Side-chain changes in a nanobody designed against Staufen

The target was the DRBM domain of the double-stranded RNA-binding protein Staufen homolog from Aplysia californica.

Target sequence: TPMCLINELARFNKMSHQYTLVDEQGPAHKKTFYVKLKLGDEEYSASGESIKKAQHAAAAIALVETKC

Starting nanobody, numbered sequentially rather than by an antibody scheme: QVQLVESGGGLVQPGGSLRLSCVASGFSEDDLDNGIMGWFRQAPGKEREGLSRITLAYGAMTSYSDSVKGRFTISRDNAKNTVYLQMNSLKPEDTAVYYCARLSSISLTPRLADYWGQGTQVTVSS

Predicted complex (target, then binder):
């Protein structure tokens, strides 16, 4: 998965990585969650309809865009 | 319905450490996707205050109140349906009943907790 690949990428490059749940929006039954991924000095943000999906989306963006 | 049971409280001297556990009856698929667990405390004569929260989704995302940041660490083990609070550098001001909760929000507001445990007493006294 993207999150597993980001974990491996961070380990290989001896970099930190940290997800942060920064916000939530919408009614209780249809919330949108906002997550930020810090990968070394890079930051990537995404949203999703579950916390897990938002984390997955942030990791997926990072895999495409990272300078590593 | 999720049931939460706290344990690990007790009497400790100032500067000491305790590790609290919160065992849940089970985490559903929705809990593992969206679940947020928190630790709260209530000292005598005071309102219940939020200390820390952690998400159950992979990658566990944590947050801490300023009053405990740097001294307390929240963690969890989903395979054991358990959330932990490691409390270091305890002060008399930390004396309280400590509660585990399932949260409906990223906010550490007691009104937004769906379920509570019954609490475990922590007493920090010389």

All structures and shifts in binding described here were predicted by computation, and none was measured.

The first trial combined N34S and I36L in CDR1, and predicted affinity increased greatly. Ser34 kept the hydrogen bond that Asn34 had made to the backbone of target Ile51, but lay against the target's Phe33 instead of its Ser50. Leu36 touched target Ile51, as Ile36 had. The shorter serine may have fitted better while still reaching the backbone, although neither change was tested alone. The variant became the running best.

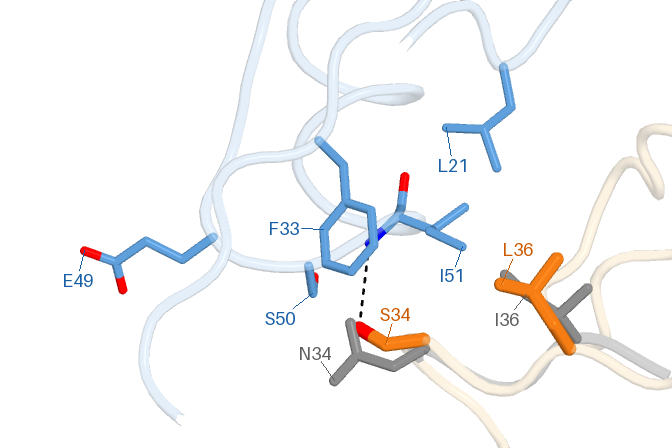
N34S and I36L near target Phe33, Ser50 and Ile51, with old side chains in gray, new ones in orange and target residues in blue. Here and below, any dashes link polar atoms that lie close in one sampled model; only those that persist from model to model count as bonds in the text.

S105T, in CDR3, ranked far lower than the running best. Both serine and threonine formed a hydrogen bond with Glu24 on a target strand, so the contacts did not explain the loss. The added methyl group may have been awkward for the loop to accommodate.

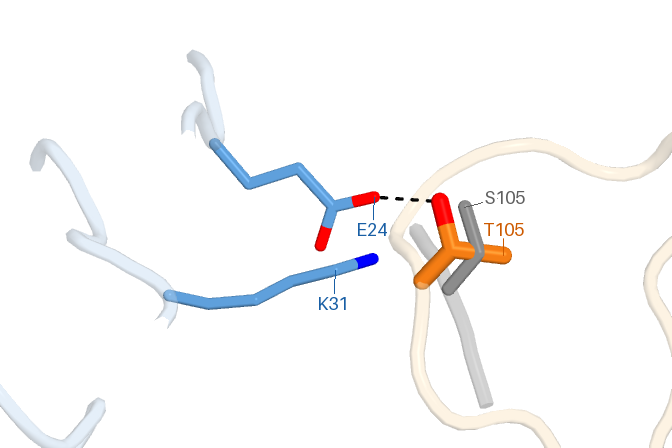
S105T with target Glu24 and Lys31.

With S105R, the nanobody was predicted to bind much more weakly. Arginine could in principle pair with target Glu24, the partner of Ser105, but the complex could not be modelled reliably. Its length probably outweighed any benefit from the complementary charge.

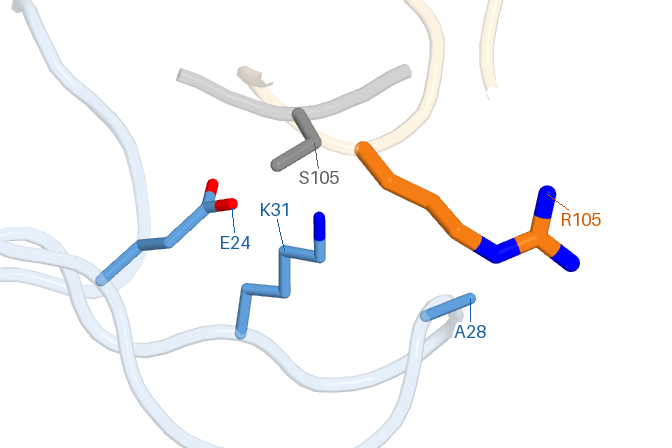
S105R laid onto the earlier pose, near target Glu24, Ala28 and Lys31.

The predicted effect of M61I, in CDR2, was strongly negative. Met61 had rested on the target's strand residues Tyr19, Thr20, Leu21 and Val35 and on its helical Gln55, whereas the variant had no dependable placement. Isoleucine is also hydrophobic, but being shorter and branched, it may have been unable to follow this surface.

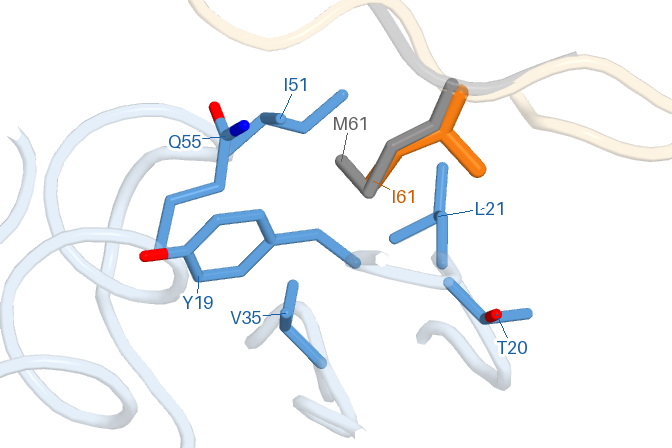
M61I laid onto the earlier pose, among target Tyr19, Thr20, Leu21, Val35 and Gln55.

Pairing Y58F in CDR2 with S105Y decreased predicted affinity sharply. Tyr58 had touched target Met3 and hydrogen-bonded through its backbone to target Gln55, while Ser105 had engaged target Glu24. The new arrangement was uncertain, and the loss of the hydroxyl at 58 could not be separated from the added ring at 105.

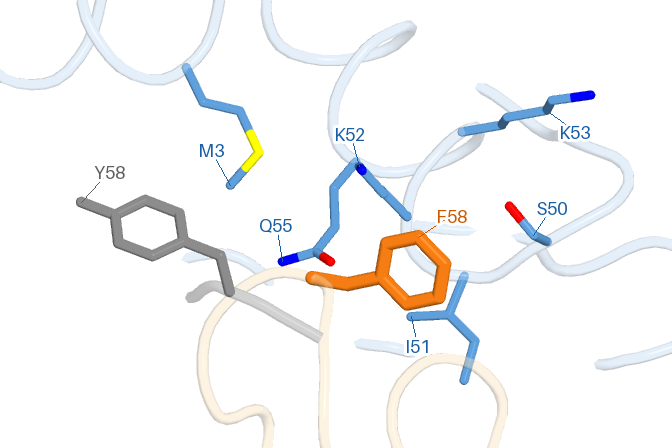
Y58F laid onto the earlier pose, near target Met3, Lys52 and Gln55.

D33P and S34M together also ranked far lower. The backbone of the binder's Asp33 had hydrogen-bonded with that of target Ile51 and Lys52, next to the bond made by Ser34. No trustworthy complex emerged for the variant. Proline lacks an amide hydrogen and constrains the chain, and methionine lacks serine's hydroxyl, so either could have disturbed this attachment to the target helix.

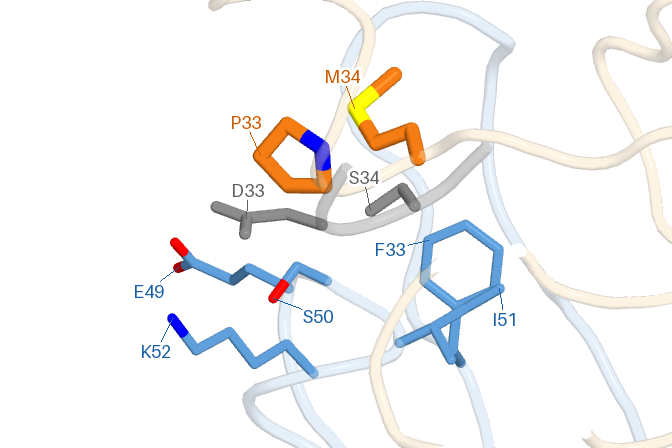
D33P and S34M laid onto the earlier pose, near target Phe33, Ile51 and Lys52.

I106L, in CDR3, was predicted to bind far more weakly. Ile106 had lain along target Leu21, Asp23 and Glu24, with its backbone hydrogen-bonded to Glu24, but the leucine variant could not be positioned with confidence. Since the two residues are isomers, the position of the branch probably mattered, perhaps because isoleucine favors an extended backbone.

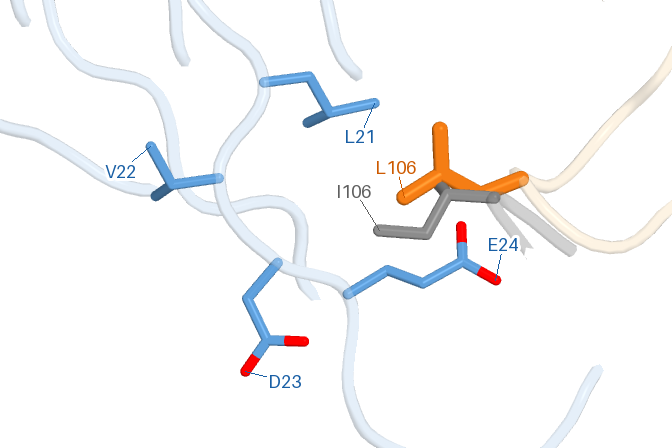
I106L beside target Leu21, Val22, Asp23 and Glu24.

E29F, in CDR1, had a large positive predicted effect and was carried forward. Neither Glu29 nor Phe29 made lasting contact with the target. Elsewhere, the binder's Asp33 gained a salt bridge with target Lys52, Ser34 settled against target Ile51, and Tyr58 met target Lys52 while losing its backbone bond to target Gln55. The benefit therefore seemed indirect, possibly arising from a shift in how CDR1 sat.

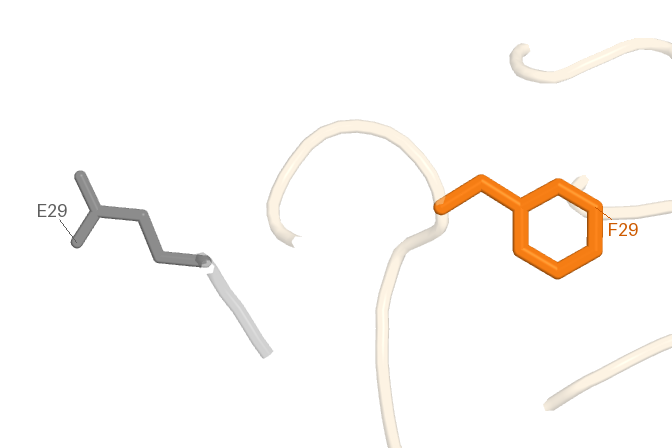
E29F with the old binder laid onto the new pose and no target residue close enough to draw.

Predicted affinity decreased steeply when R53Q in CDR2 was combined with S104W in CDR3. Arg53 had hydrogen-bonded to the backbone of target Leu21, whereas the shorter Gln53 found no stable partner. Trp104 retained the bond from its backbone to target Lys31, but Ser34 no longer nestled against target Ile51. Losing arginine's reach was a plausible cause, though the bulky tryptophan may also have contributed.

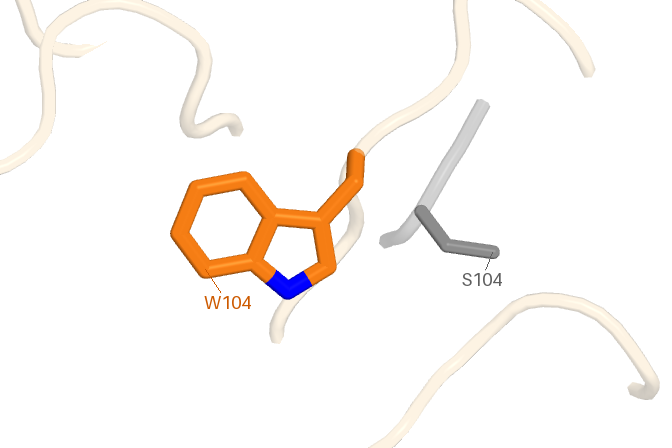
S104W, with no target residue close enough to draw.

M61L ranked far below the running best. The broad contact of Met61 across the target's strands and helix gave way to an uncertain binding mode. As isoleucine had fared similarly, the site appeared to favor methionine's flexible, unbranched chain over hydrophobicity alone.

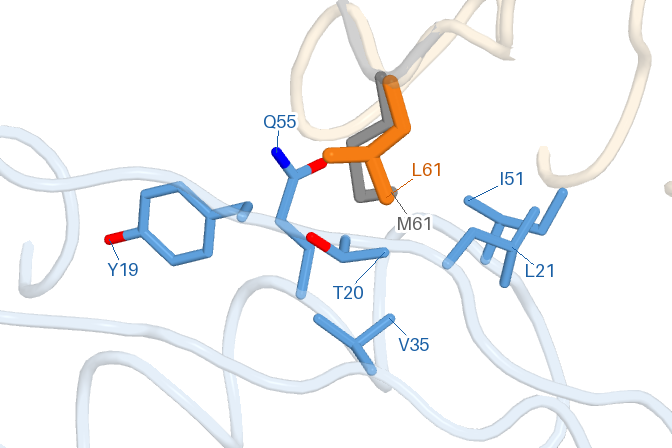
M61L laid onto the earlier pose, among target Tyr19, Thr20, Leu21, Val35 and Gln55.

A variant carrying S34K and S105G was predicted to bind much more weakly, and its position on the target was unresolved. The changes removed the hydroxyls that had bonded to the target's Ile51 backbone and to its Glu24. Lysine may also have crowded target Phe33, and glycine may have loosened CDR3, but their separate costs were unknown.

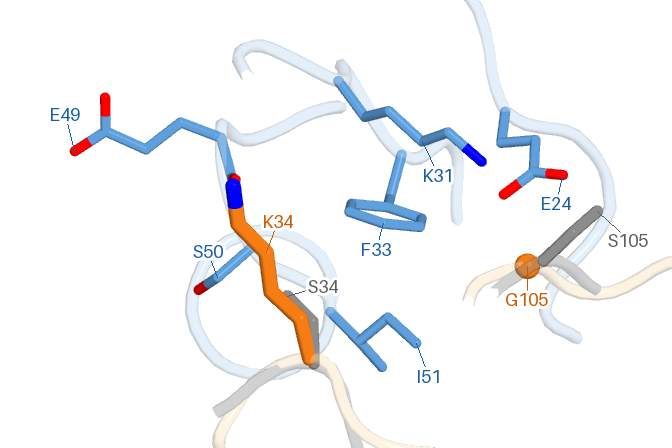
S34K and S105G laid onto the earlier pose, near target Glu24, Phe33 and Ile51.

For S104Y, the predicted effect was strongly negative. Ser104 had used its backbone to bond with Lys31 in a target loop, and the variant gave no reliable structure. That contact did not itself explain a preference for serine, but both aromatic replacements were consistent with poor tolerance of bulk here.

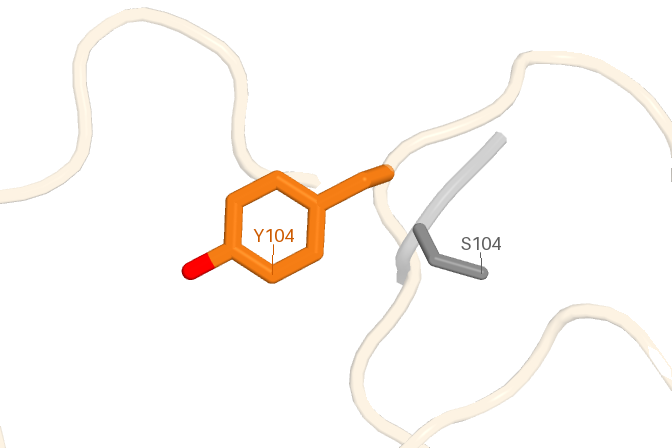
S104Y, with no target residue near enough to be shown.

Y58W brought a large decrease in predicted affinity. In the running best, Tyr58 lay against target Met3, Lys52, Gln55 and His56, but with tryptophan no convincing fit was found. The larger indole ring may have been too much for this space.

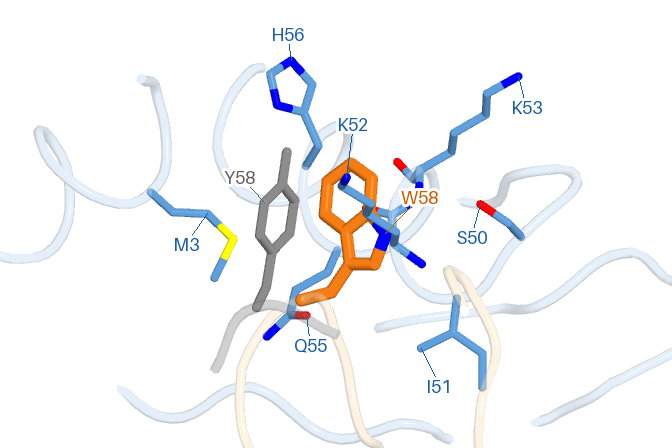
Y58W laid onto the earlier pose, near target Met3, Lys52, Gln55 and His56.

The reversion S34N, made together with I106F, ranked far lower. Asn34 kept the bond to the target's Ile51 backbone and the contact with its Phe33, but leaned on target Ser50 in place of Ile51. Phe106 preserved the isoleucine's contacts and added target Val22, while Ser104 lost its bond to target Lys31. Either change could have been responsible, and the wider contact at 106 did not rescue the pair.

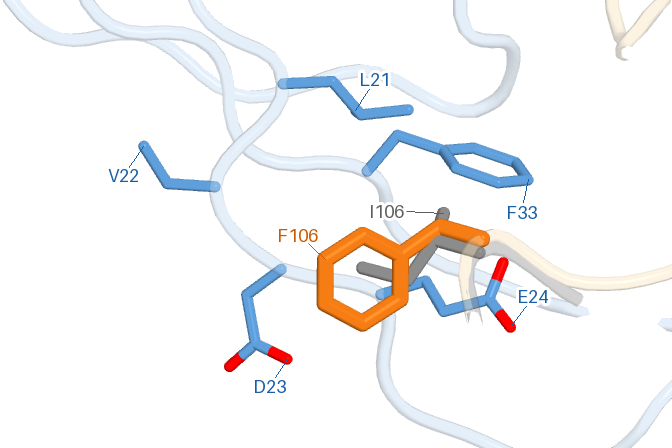
I106F beside target Leu21, Val22, Asp23, Glu24 and Phe33.

Y58G was predicted to bind more tightly and became the running best. Glycine only grazed target Lys52 and Gln55, giving up the ring's contacts with target Met3 and His56, and the salt bridge from Asp33 to target Lys52 disappeared. These losses did not account for the gain. Removing bulk or freeing the backbone may have let CDR2 sit more comfortably, which would fit the lower ranks of the variants containing Phe58 or Trp58.

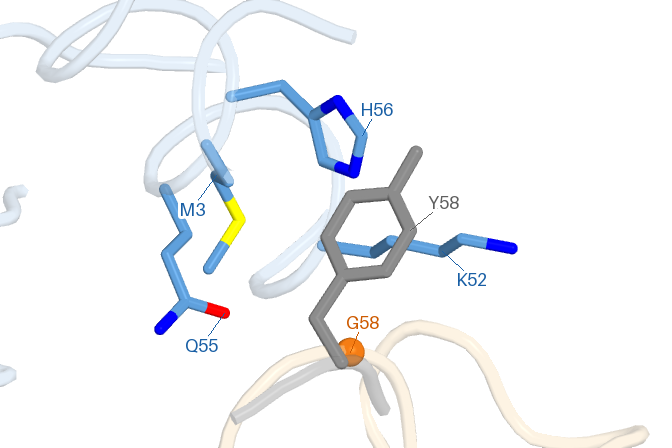
Y58G with target Met3, Lys52, Gln55 and His56.

With S34L, predicted affinity decreased greatly. Ser34 had fitted against target Phe33 and Ile51 while bonding to the latter's backbone, and the leucine variant could not be placed reliably. Leucine's side chain is larger and cannot form that bond, suggesting again that a small polar residue suited this site.

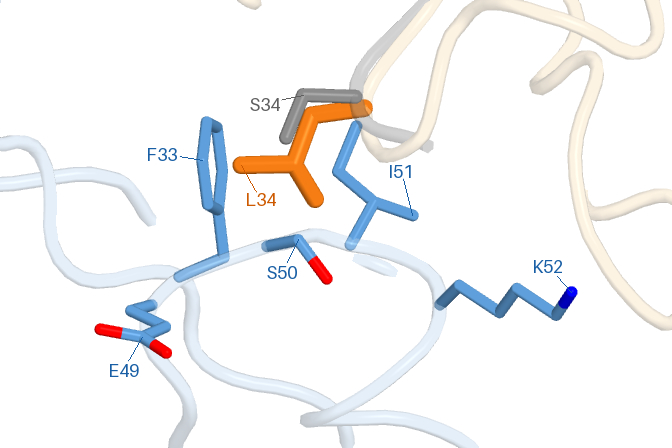
S34L laid onto the earlier pose, near target Phe33, Ser50 and Ile51.

A57L, in CDR2, ranked far lower than the running best. Alanine and leucine both touched target Lys52, leaving the result unexplained by contacts, although the larger side chain may have fitted less easily beside the helix.

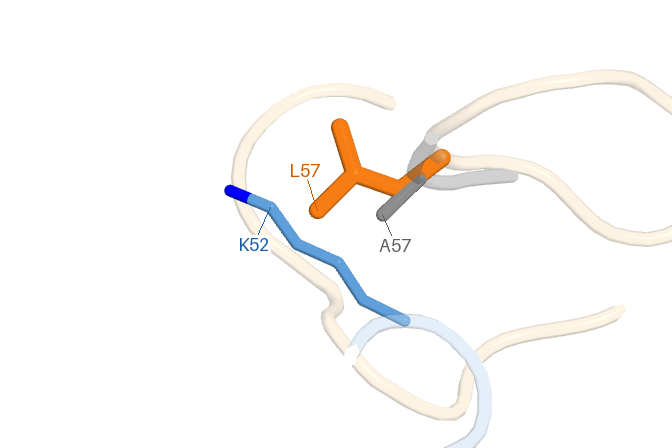
A57L beside target Lys52.

The best design overall carried E29F, N34S, I36L and Y58G. It ranked far higher than the starting nanobody, and its interface was predicted with confidence.

Final sequence: QVQLVESGGGLVQPGGSLRLSCVASGFSFDDLDSGLMGWFRQAPGKEREGLSRITLAGGAMTSYSDSVKGRFTISRDNAKNTVYLQMNSLKPEDTAVYYCARLSSISLTPRLADYWGQGTQVTVSS

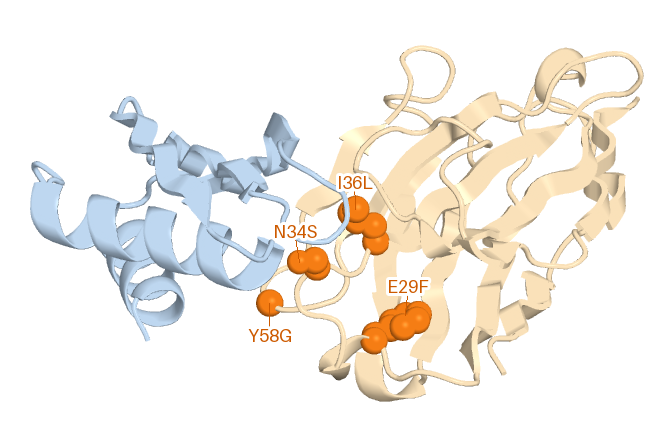
The final complex, with the target in pale blue, the binder in pale orange and side chains that differ from the start as orange spheres.

Taken together, the predictions favored a binder that held the target's helix at Ile51 and Lys52 and its strand from Tyr19 to Glu24. At the helix, the binder's Asp33 supplied backbone hydrogen bonds, and Ser34 a small polar side chain. Leu36 and Thr55 met target Ile51, the compact Ala57 met target Lys52, and the backbone of Gly59 bonded to target Gln55. Along the strand, the preferred binder residues were a long hydrogen-bond donor in Arg53, an unbranched hydrophobic chain in Met61, a small hydroxyl-bearing residue in Ser105 and a beta-branched one in Ile106, with Ser104 bonding to the target loop at Lys31.

The predictions also favored phenylalanine at binder position 29 and glycine at 58, despite their making little or no direct contact. They argued against larger side chains at 34, 57, 104 and 105, against tryptophan at 58, and against even conservative replacements of Met61, Ser105 and Ile106.